The target is the mycothiol-dependent maleylpyruvate isomerase metal-binding domain-containing protein from Mycobacteriaceae.

Target sequence: MLDATYRAARGRIGALAAGLGDHQLRTPVPATPGWTVHDVLAHLVGGAADVLAGRLDGAPGDSWTGRHVAERRLRPIEELLDEWQRAAPAVESSLPQQHTGPNLAADAICHEADLHEALGLPRTDREHWQPFLDVMGYFPGRRLRDTATLVITDELGQEWRCGSGTSVTVLRADGYELLRGVFSRRSRRQIAAWDWSPEPLGQLVDGFGAFGPRDDDQPIPAG

Starting nanobody, numbered sequentially along the chain: QVQLQESGGGLVQAGGSLRLSCTTSGRTSSIKAMSWFRQAPGEEREFVGAIIVRVGIPYYADSVKGRFTISRDNAKNTFYLQMNSLKTEDTAVYYCAAQIRTASFDADEFDYWGQGTQVTVSS

The two are predicted to dock like this:
């Protein structure tokens, strides 16, 4: 499950990266300020290497991810992709048994979308990220408990219910935008502008996503 | 309707390991998350860990991180708790629980519960 998701995402990201020119590799990635497309690849490869080696101190924090980039930033993309391919079987076989450390499958799905947005590519296919929408009931719900109820629906009529309070707020939003919000890839302003009924309490907006909303608006790809 | 049945409990010495199983039956395709809870005598029910079924993302209580692992076997409709490096503080009745809607992992958000299985860790 997580192993199959990671393997498929690695294959798609690897194929994308292999086809990029130097100017595209140097493109800044808005979702990861200070990183280029090449740096995102360096992080994905370095994360795999560190998980395989058991080097998890500080994961998934900035010092841990920054080391991946610092170690690989000057290496040609071809070498990074070769490193990733060599590590892949061992990393992928370890994912079902991993009980500590970063979720590499979720990381890959999130960064695939980051790369598509940075490069102006179409949004990633729903079938690849659809299962990750289920985390939404967990993140907002952790904070609501019995103080409120939030009902979220997407354009396909899927529904997520958070909290158990008597005060009900309904959010209707595009599934891709919900995914990006869950991975903290939308700003407070962008999230607040979604279709809420009634207007959302600040804690509903501020609590959206693994690390909360971004300060700056993020680019939104064409549907 | 979803039915849950735990097994694999027992007596184990501190530092040892034990694997609990939760077999699911009935409308298992409706399950959104599975969780383990535990309850020691005279204490409230405590969250141990959970897995979001469709995506396979596990979550753990801080007290068990690094020692316990949650996994599934879809072919057997079975949900597991592997417990390593057991401590006397882990002694409790362990319950599996299922949610049929996406919600938080608070105990009152779980729709179906097993009967529980005793785990006793001796010093």
């Amino acid at each position: 499950m997580l192993d199959a998701t990671y393997r498929a995402a690695r294959g798609r990201i690897g194929a994308l990266a292999a086809g990029l020119g130097d100017h595209q590799l140097r493109t800044p990635v808005p979702a990861t300020p200070g990183w280029t497309v090449h740096d995102v690849l360096a992080h994905l490869v370095g994360g795999a290497a560190d998980v395989l080696a058991g080097r998890l101190d500080g994961a998934p924090g900035d010092s841990w991810t920054g080391r991946h980039v610092a170690e690989r930033r000057l290496r040609p993309i071809e070498e990074l992709l070769d490193e990733w391919q060599r590590a892949a079987p061992a990393v992928e076989s370890s994912l079902p048994q991993q009980h500590t450390g970063p979720n590499l499958a979720a990381d890959a799905i999130c960064h695939e979308a980051d790369l598509h947005e940075a490069l102006g590519l179409p949004r990633t296919d729903r079938e690849h990220w659809q299962p990750f929408l289920d985390v939404m009931g967990y993140f907002p719900g952790r904070r609501l408990r019995d103080t409120a109820t939030l009902v979220i629906t997407d354009e396909l009529g899927q529904e997520w219910r958070c909290g158990s309070g008597t005060s009900v707020t309904v959010l209707r939003a595009d599934g891709y935008e919900l995914l990006r919000g869950v991975f903290s890839r939308r700003s407070r302003r962008q999230i607040a502008a979604w279709d809420w009924s009634p207007e959302p309490l600040g804690q509903l907006v501020d609590g959206f996503g693994a690390f909360g909303p971004r300060d700056d608006d993020q680019p939104i790809p064409a549907g | 309707q979803v039915q849950l049945q735990e097994s694999g409990g027992g007596l184990v010495q501190a530092g040892g390991s034990l694997r609990l199983s939760c077999t699911t039956s009935g409308r298992t395709s409706s399950i959104k998350a599975m969780s383990w809870f535990r309850q020691a005598p005279g204490e409230e029910r405590e969250f141990v860990g959970a897995i979001i079924v469709r995506v396979g993302i596990p979550y753990y209580a801080d007290s068990v991180k690094g020692r316990f692992t949650i996994s599934r076997d879809n072919a057997k409709n079975t949900f597991y708790l592997q417990m390593n490096s057991l401590k006397t503080e882990d002694t409790a009745v362990y319950y599996c629980a299922a949610q049929i809607r996406t919600a938080s992992f608070d105990a009152d958000e779980f729709d179906y519960w097993g009967q529980g299985t005793q785990v006793t860790v001796s010093s």

All structures and binding outcomes here are computed predictions, not measurements.

## V53S + P58F

What happens when the binder's CDR2 takes V53S + P58F? Predicted binding is stronger, so this design becomes the template, the best so far and the basis for further substitutions.

Serine gives up a faint contact with target M1, while position 58 goes from grazing target L2 to grazing H99. The binder shifts, gaining a backbone hydrogen bond from V55 to target N103 but losing bonds to target H99 and R161. The benefit may lie in this repositioning, though neither substitution can be credited alone.

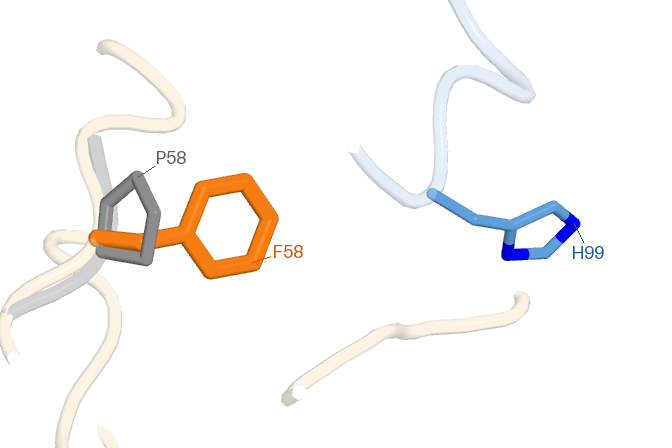
Binder P58F near target H99, with the old binder overlaid on the new pose, the old side chain gray, the new one orange and the target blue. Dashes in these pictures mark polar contacts in a single prediction; some don't hold up in repeat predictions, and the text doesn't count them.

## Q99W + T102M

Does CDR3 benefit from the greasier side chains of Q99W + T102M? The pair is predicted to impair binding, and the template stays. Binder position 99 makes no lasting target contact either way. At 102, methionine still rests against target D134 but loses threonine's contact with W160, which may contribute to the decline.

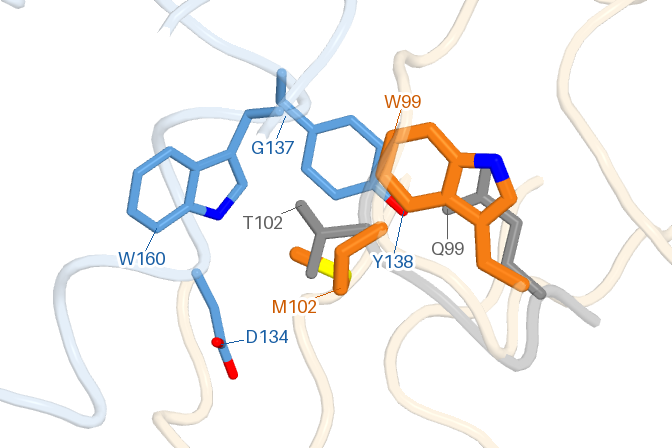
Binder Q99W + T102M, with target D134, G137, Y138 and W160.

## Y59R + D106S

How does the binder fare with Y59R + D106S? Predicted binding is much weaker, and no reliable bound arrangement emerges. In the template, binder Y59 lies against target Y138 and F139, while D106 only skims the target near R145. A charged arginine may suit that aromatic patch poorly, but the loss of aspartate could matter too.

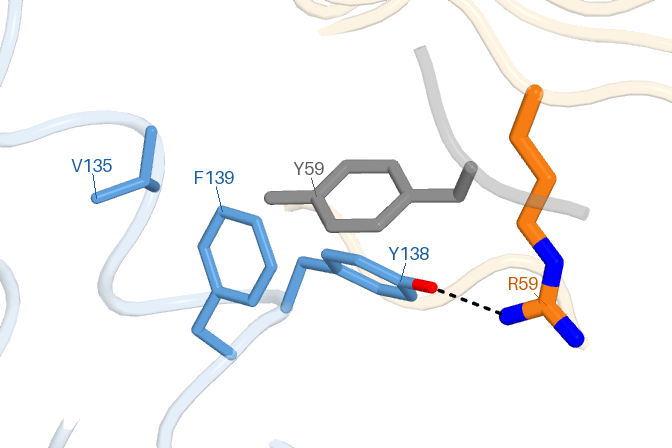
Binder Y59R, with target V135, Y138 and F139.

## T102N

What does T102N do on its own? It is predicted to improve binding and joins the template. Asparagine drops the contact with target D134, keeps W160, and restores the backbone-to-backbone hydrogen bond with R161 in a target strand. Since that bond uses main-chain atoms, the side chain probably helps by letting CDR3 settle alongside the strand.

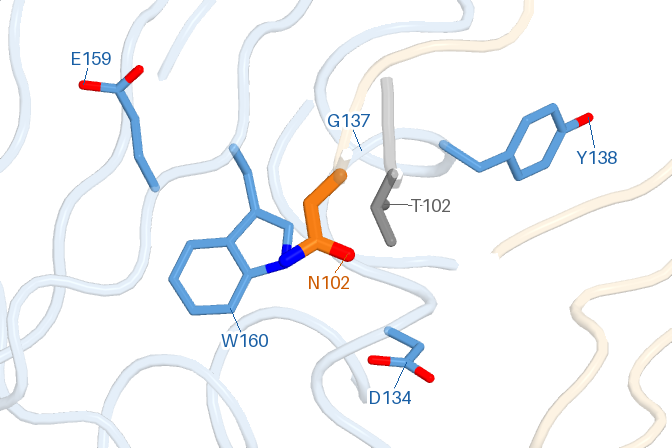
Binder T102N, with target D134, E159 and W160 among its neighbors.

## G56A + F58I

Where does G56A + F58I leave CDR2? Predicted binding strengthens, and both substitutions carry forward. Alanine keeps glycine's backbone hydrogen bond to target N103 and adds packing against L2, while isoleucine gives up phenylalanine's contact with target H99. A methyl group meeting a leucine is a plausible gain, but the two effects are not separated.

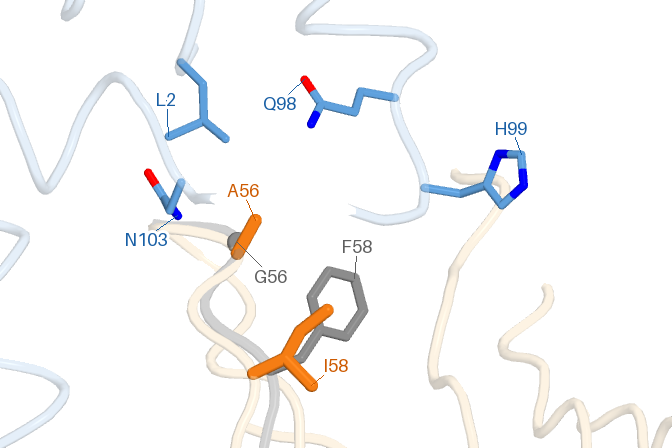
Binder G56A + F58I, with target L2, Q98, H99 and N103.

## R54F

Can an aromatic ring stand in for arginine through R54F? This substitution is predicted to impair binding severely. Binder R54 lies against target P131 and forms a salt bridge with D134, whereas the phenylalanine design cannot be placed with confidence. A neutral ring cannot supply that charge pairing, which is the likely problem.

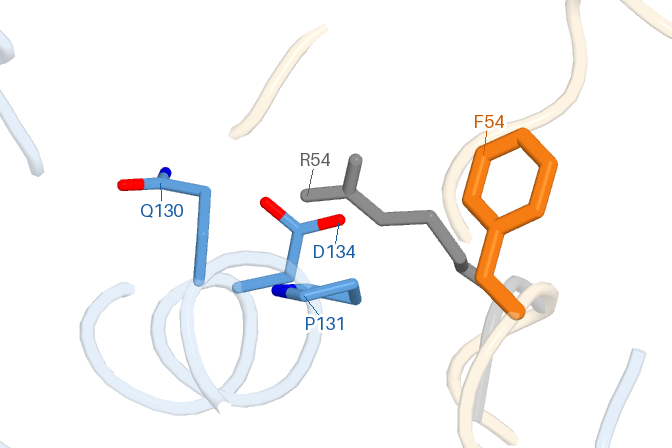
Binder R54F, with target Q130, P131 and D134.

## R54Y + E109D

What about R54Y + E109D, which pairs a more polar ring with a shorter acid? Predicted binding is far weaker than the template's, again without a dependable pose. Binder E109 only brushes target R161 and G163, so suspicion falls on position 54, where tyrosine's hydroxyl offers no positive charge to target D134.

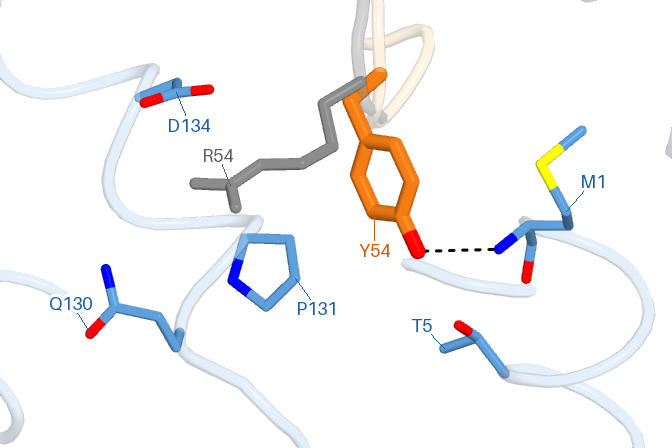
Binder R54Y, with nearby target residues including Q130, P131 and D134.

## R54N + F105Y

How does R54N + F105Y compare with the template? It is predicted to weaken binding greatly. Binder N54 makes only glancing contacts, and the salt bridge is gone. In a shifted pose, position 105 leaves target Y138 for G141, R142 and R143, with hydrogen bonds to the backbone of G137 and R142. Meanwhile, binder N102 and S104 lose their backbone bonds to target R161. The new contacts apparently fail to repay these losses.

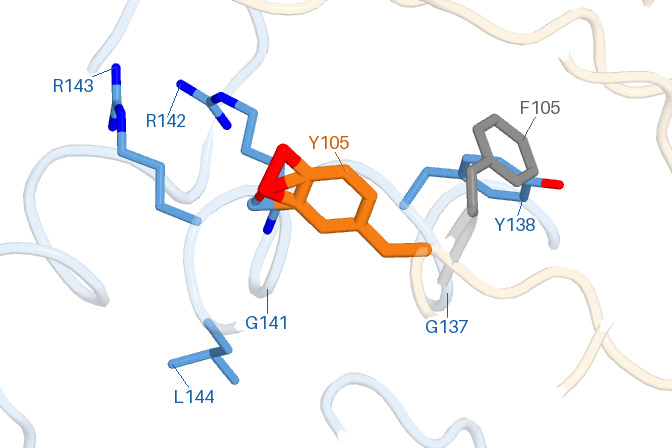
Binder F105Y, with target G137, Y138 and G141 through L144.

## R54K + S104K

What follows from placing lysines in CDR2 and CDR3 with R54K + S104K? Predicted binding falls sharply. Binder K54 touches target M1 and P131 but, despite its charge, forms no salt bridge with D134. Binder K104 loses serine's hold on target R161, C162 and G163, and the shifted binder also loses N102's strand contacts. Arginine's reach and forked tip may matter, although disruption of CDR3 could also explain the result.

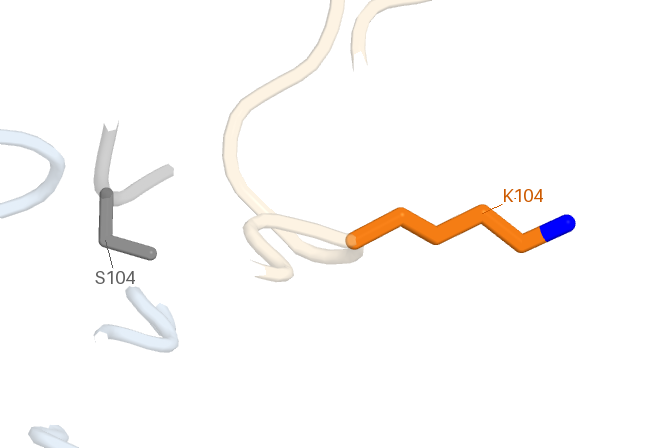
Binder S104K, with the old binder overlaid on the new pose and no target residue near enough to draw.

## Y59L + E109D

What comes of the smaller side chains in Y59L + E109D? Predicted binding is much stronger, and the template takes both. Leucine keeps tyrosine's contacts with target Y138 and F139 while releasing V135, and binder D109 remains at the fringe.

Elsewhere, binder E44 gains a salt bridge with target R145, R54 adds packing against target D134, and F105 gains a backbone bond to target G137. Binder S104 loses its hydrogen bonds to target R161 and G163. A compact leucine may let the whole surface seat better, but its share cannot be isolated.

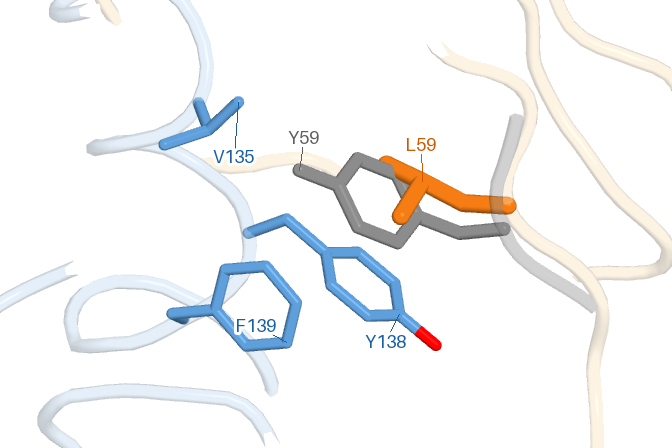
Binder Y59L, with target V135, Y138 and F139.

## I58Y + N102Y

Do the tyrosines of I58Y + N102Y suit this surface? Together they are predicted to impair binding heavily. Binder Y58 packs against target H99, and Y102 keeps target W160 while hydrogen bonding to D134. However, asparagine's bonds to the backbone of target E159 and R161 disappear, and binder F47 and I57 lose packing. The added bulk may disturb the fit along the strand and beyond.

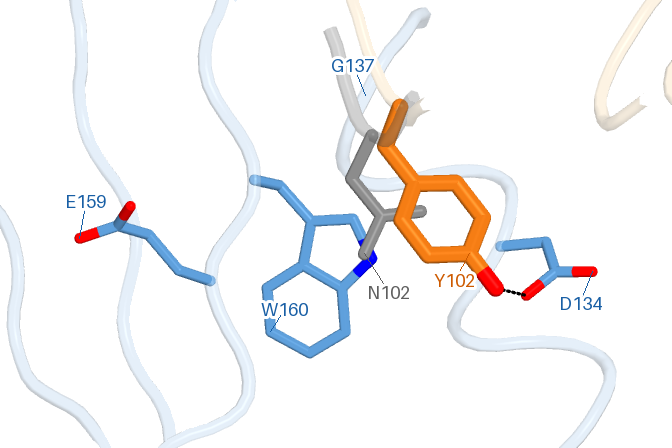
Binder N102Y, with target D134, G137, E159 and W160.

## R54W + A103Y

How are the large rings of R54W + A103Y received? Predicted binding is far weaker, with no convincing placement of the binder. Tryptophan removes the charge that pairs with target D134, and tyrosine adds bulk where alanine lightly touches target G137 and W160 through C162. Either could hurt, though the result fits the other replacements of R54.

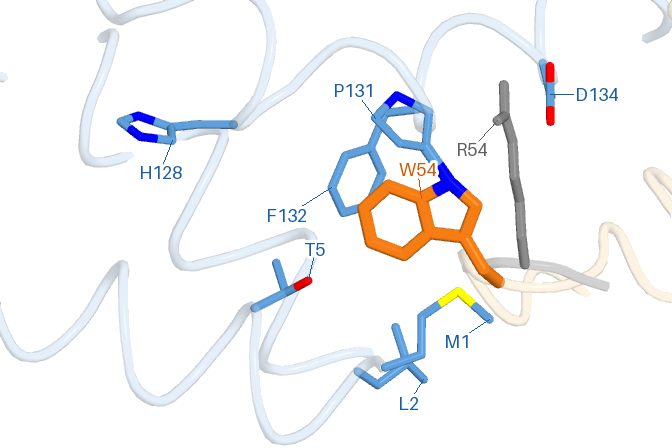
Binder R54W, with surrounding target residues including P131, F132 and D134.

## A56M + S104N

What if two small residues grow, as in A56M + S104N? The result is a large drop in predicted binding. Local contacts do not explain it: binder M56 still engages target L2 and N103, and N104 still meets target C162. Farther away, binder D62 gains a salt bridge with target R143, while E44 loses its bridge to target R145 and N102 its bond to target E159.

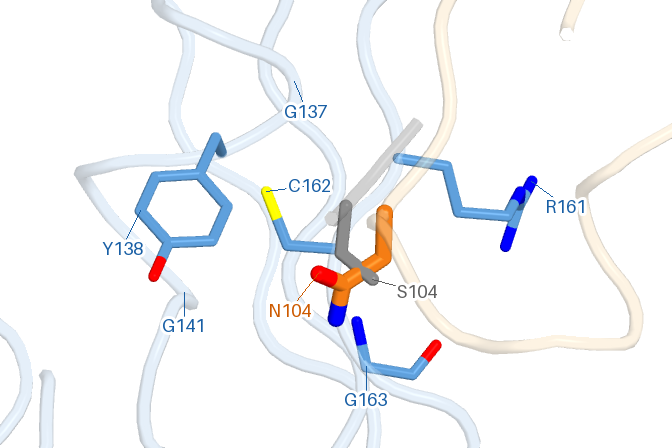
Binder S104N, with target G137, Y138, G141 and R161 through C162 and G163.

## I57L

Does moving a side-chain branch with I57L make a difference? It is predicted to impair binding greatly, so the template stands. Leucine keeps target A106 and V135 but trades F132 for N103 and F183. Binder R54 also loses packing against target D134, and D106 loses a bond to the backbone of target L144. Because the two residues are equal in size, shape is the likely cause.

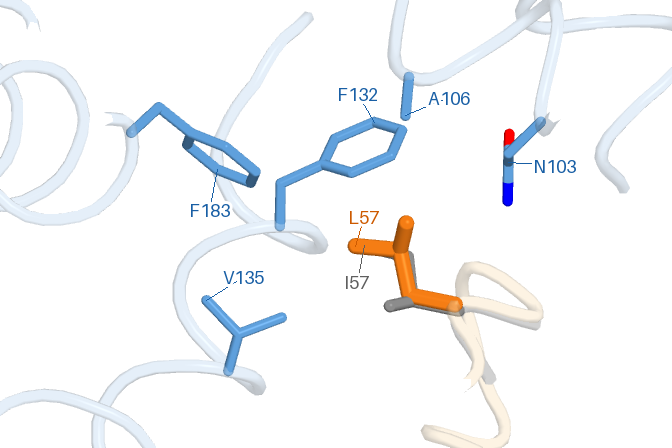
Binder I57L, with target N103, A106, F132, V135 and F183.

## What the predictions favor

The best design is the one that adds Y59L + E109D. In full it carries V53S + G56A + P58I + Y59L + T102N + E109D, and its predicted binding is much stronger than the starting nanobody's.

Final sequence: QVQLQESGGGLVQAGGSLRLSCTTSGRTSSIKAMSWFRQAPGEEREFVGAIISRVAIILYADSVKGRFTISRDNAKNTFYLQMNSLKTEDTAVYYCAAQIRNASFDADDFDYWGQGTQVTVSS

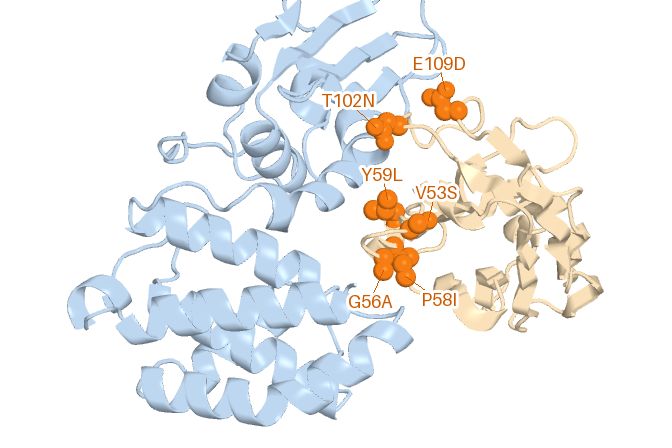
The final complex, with the target pale blue, the binder pale orange and side chains that differ from the start shown as orange spheres.

In the binder's CDR2, the predictions favor arginine at 54 to pair with target D134, surrounded by hydrophobic I52, V55 and I57 against the target helix from P131 to V135. They also favor a small alanine at 56 beside target L2 and a compact leucine at 59 against target Y138 and F139, although each arrives with a partner substitution.

In CDR3, they favor modest polar side chains, N102 and S104, along the target strand from E159 to C162. Binder F105 supplies an aromatic partner for target Y138, and D106 hydrogen bonds to the target backbone from R143 to R145. The framework contributes too, with F47 on target Y138 and acidic E44 paired with target R145.

The predictions argue against replacing R54 or swapping I57 for leucine. Less certainly, because the evidence comes from paired substitutions, they disfavor arginine at 59 and extra bulk at 56 or 102 through 104.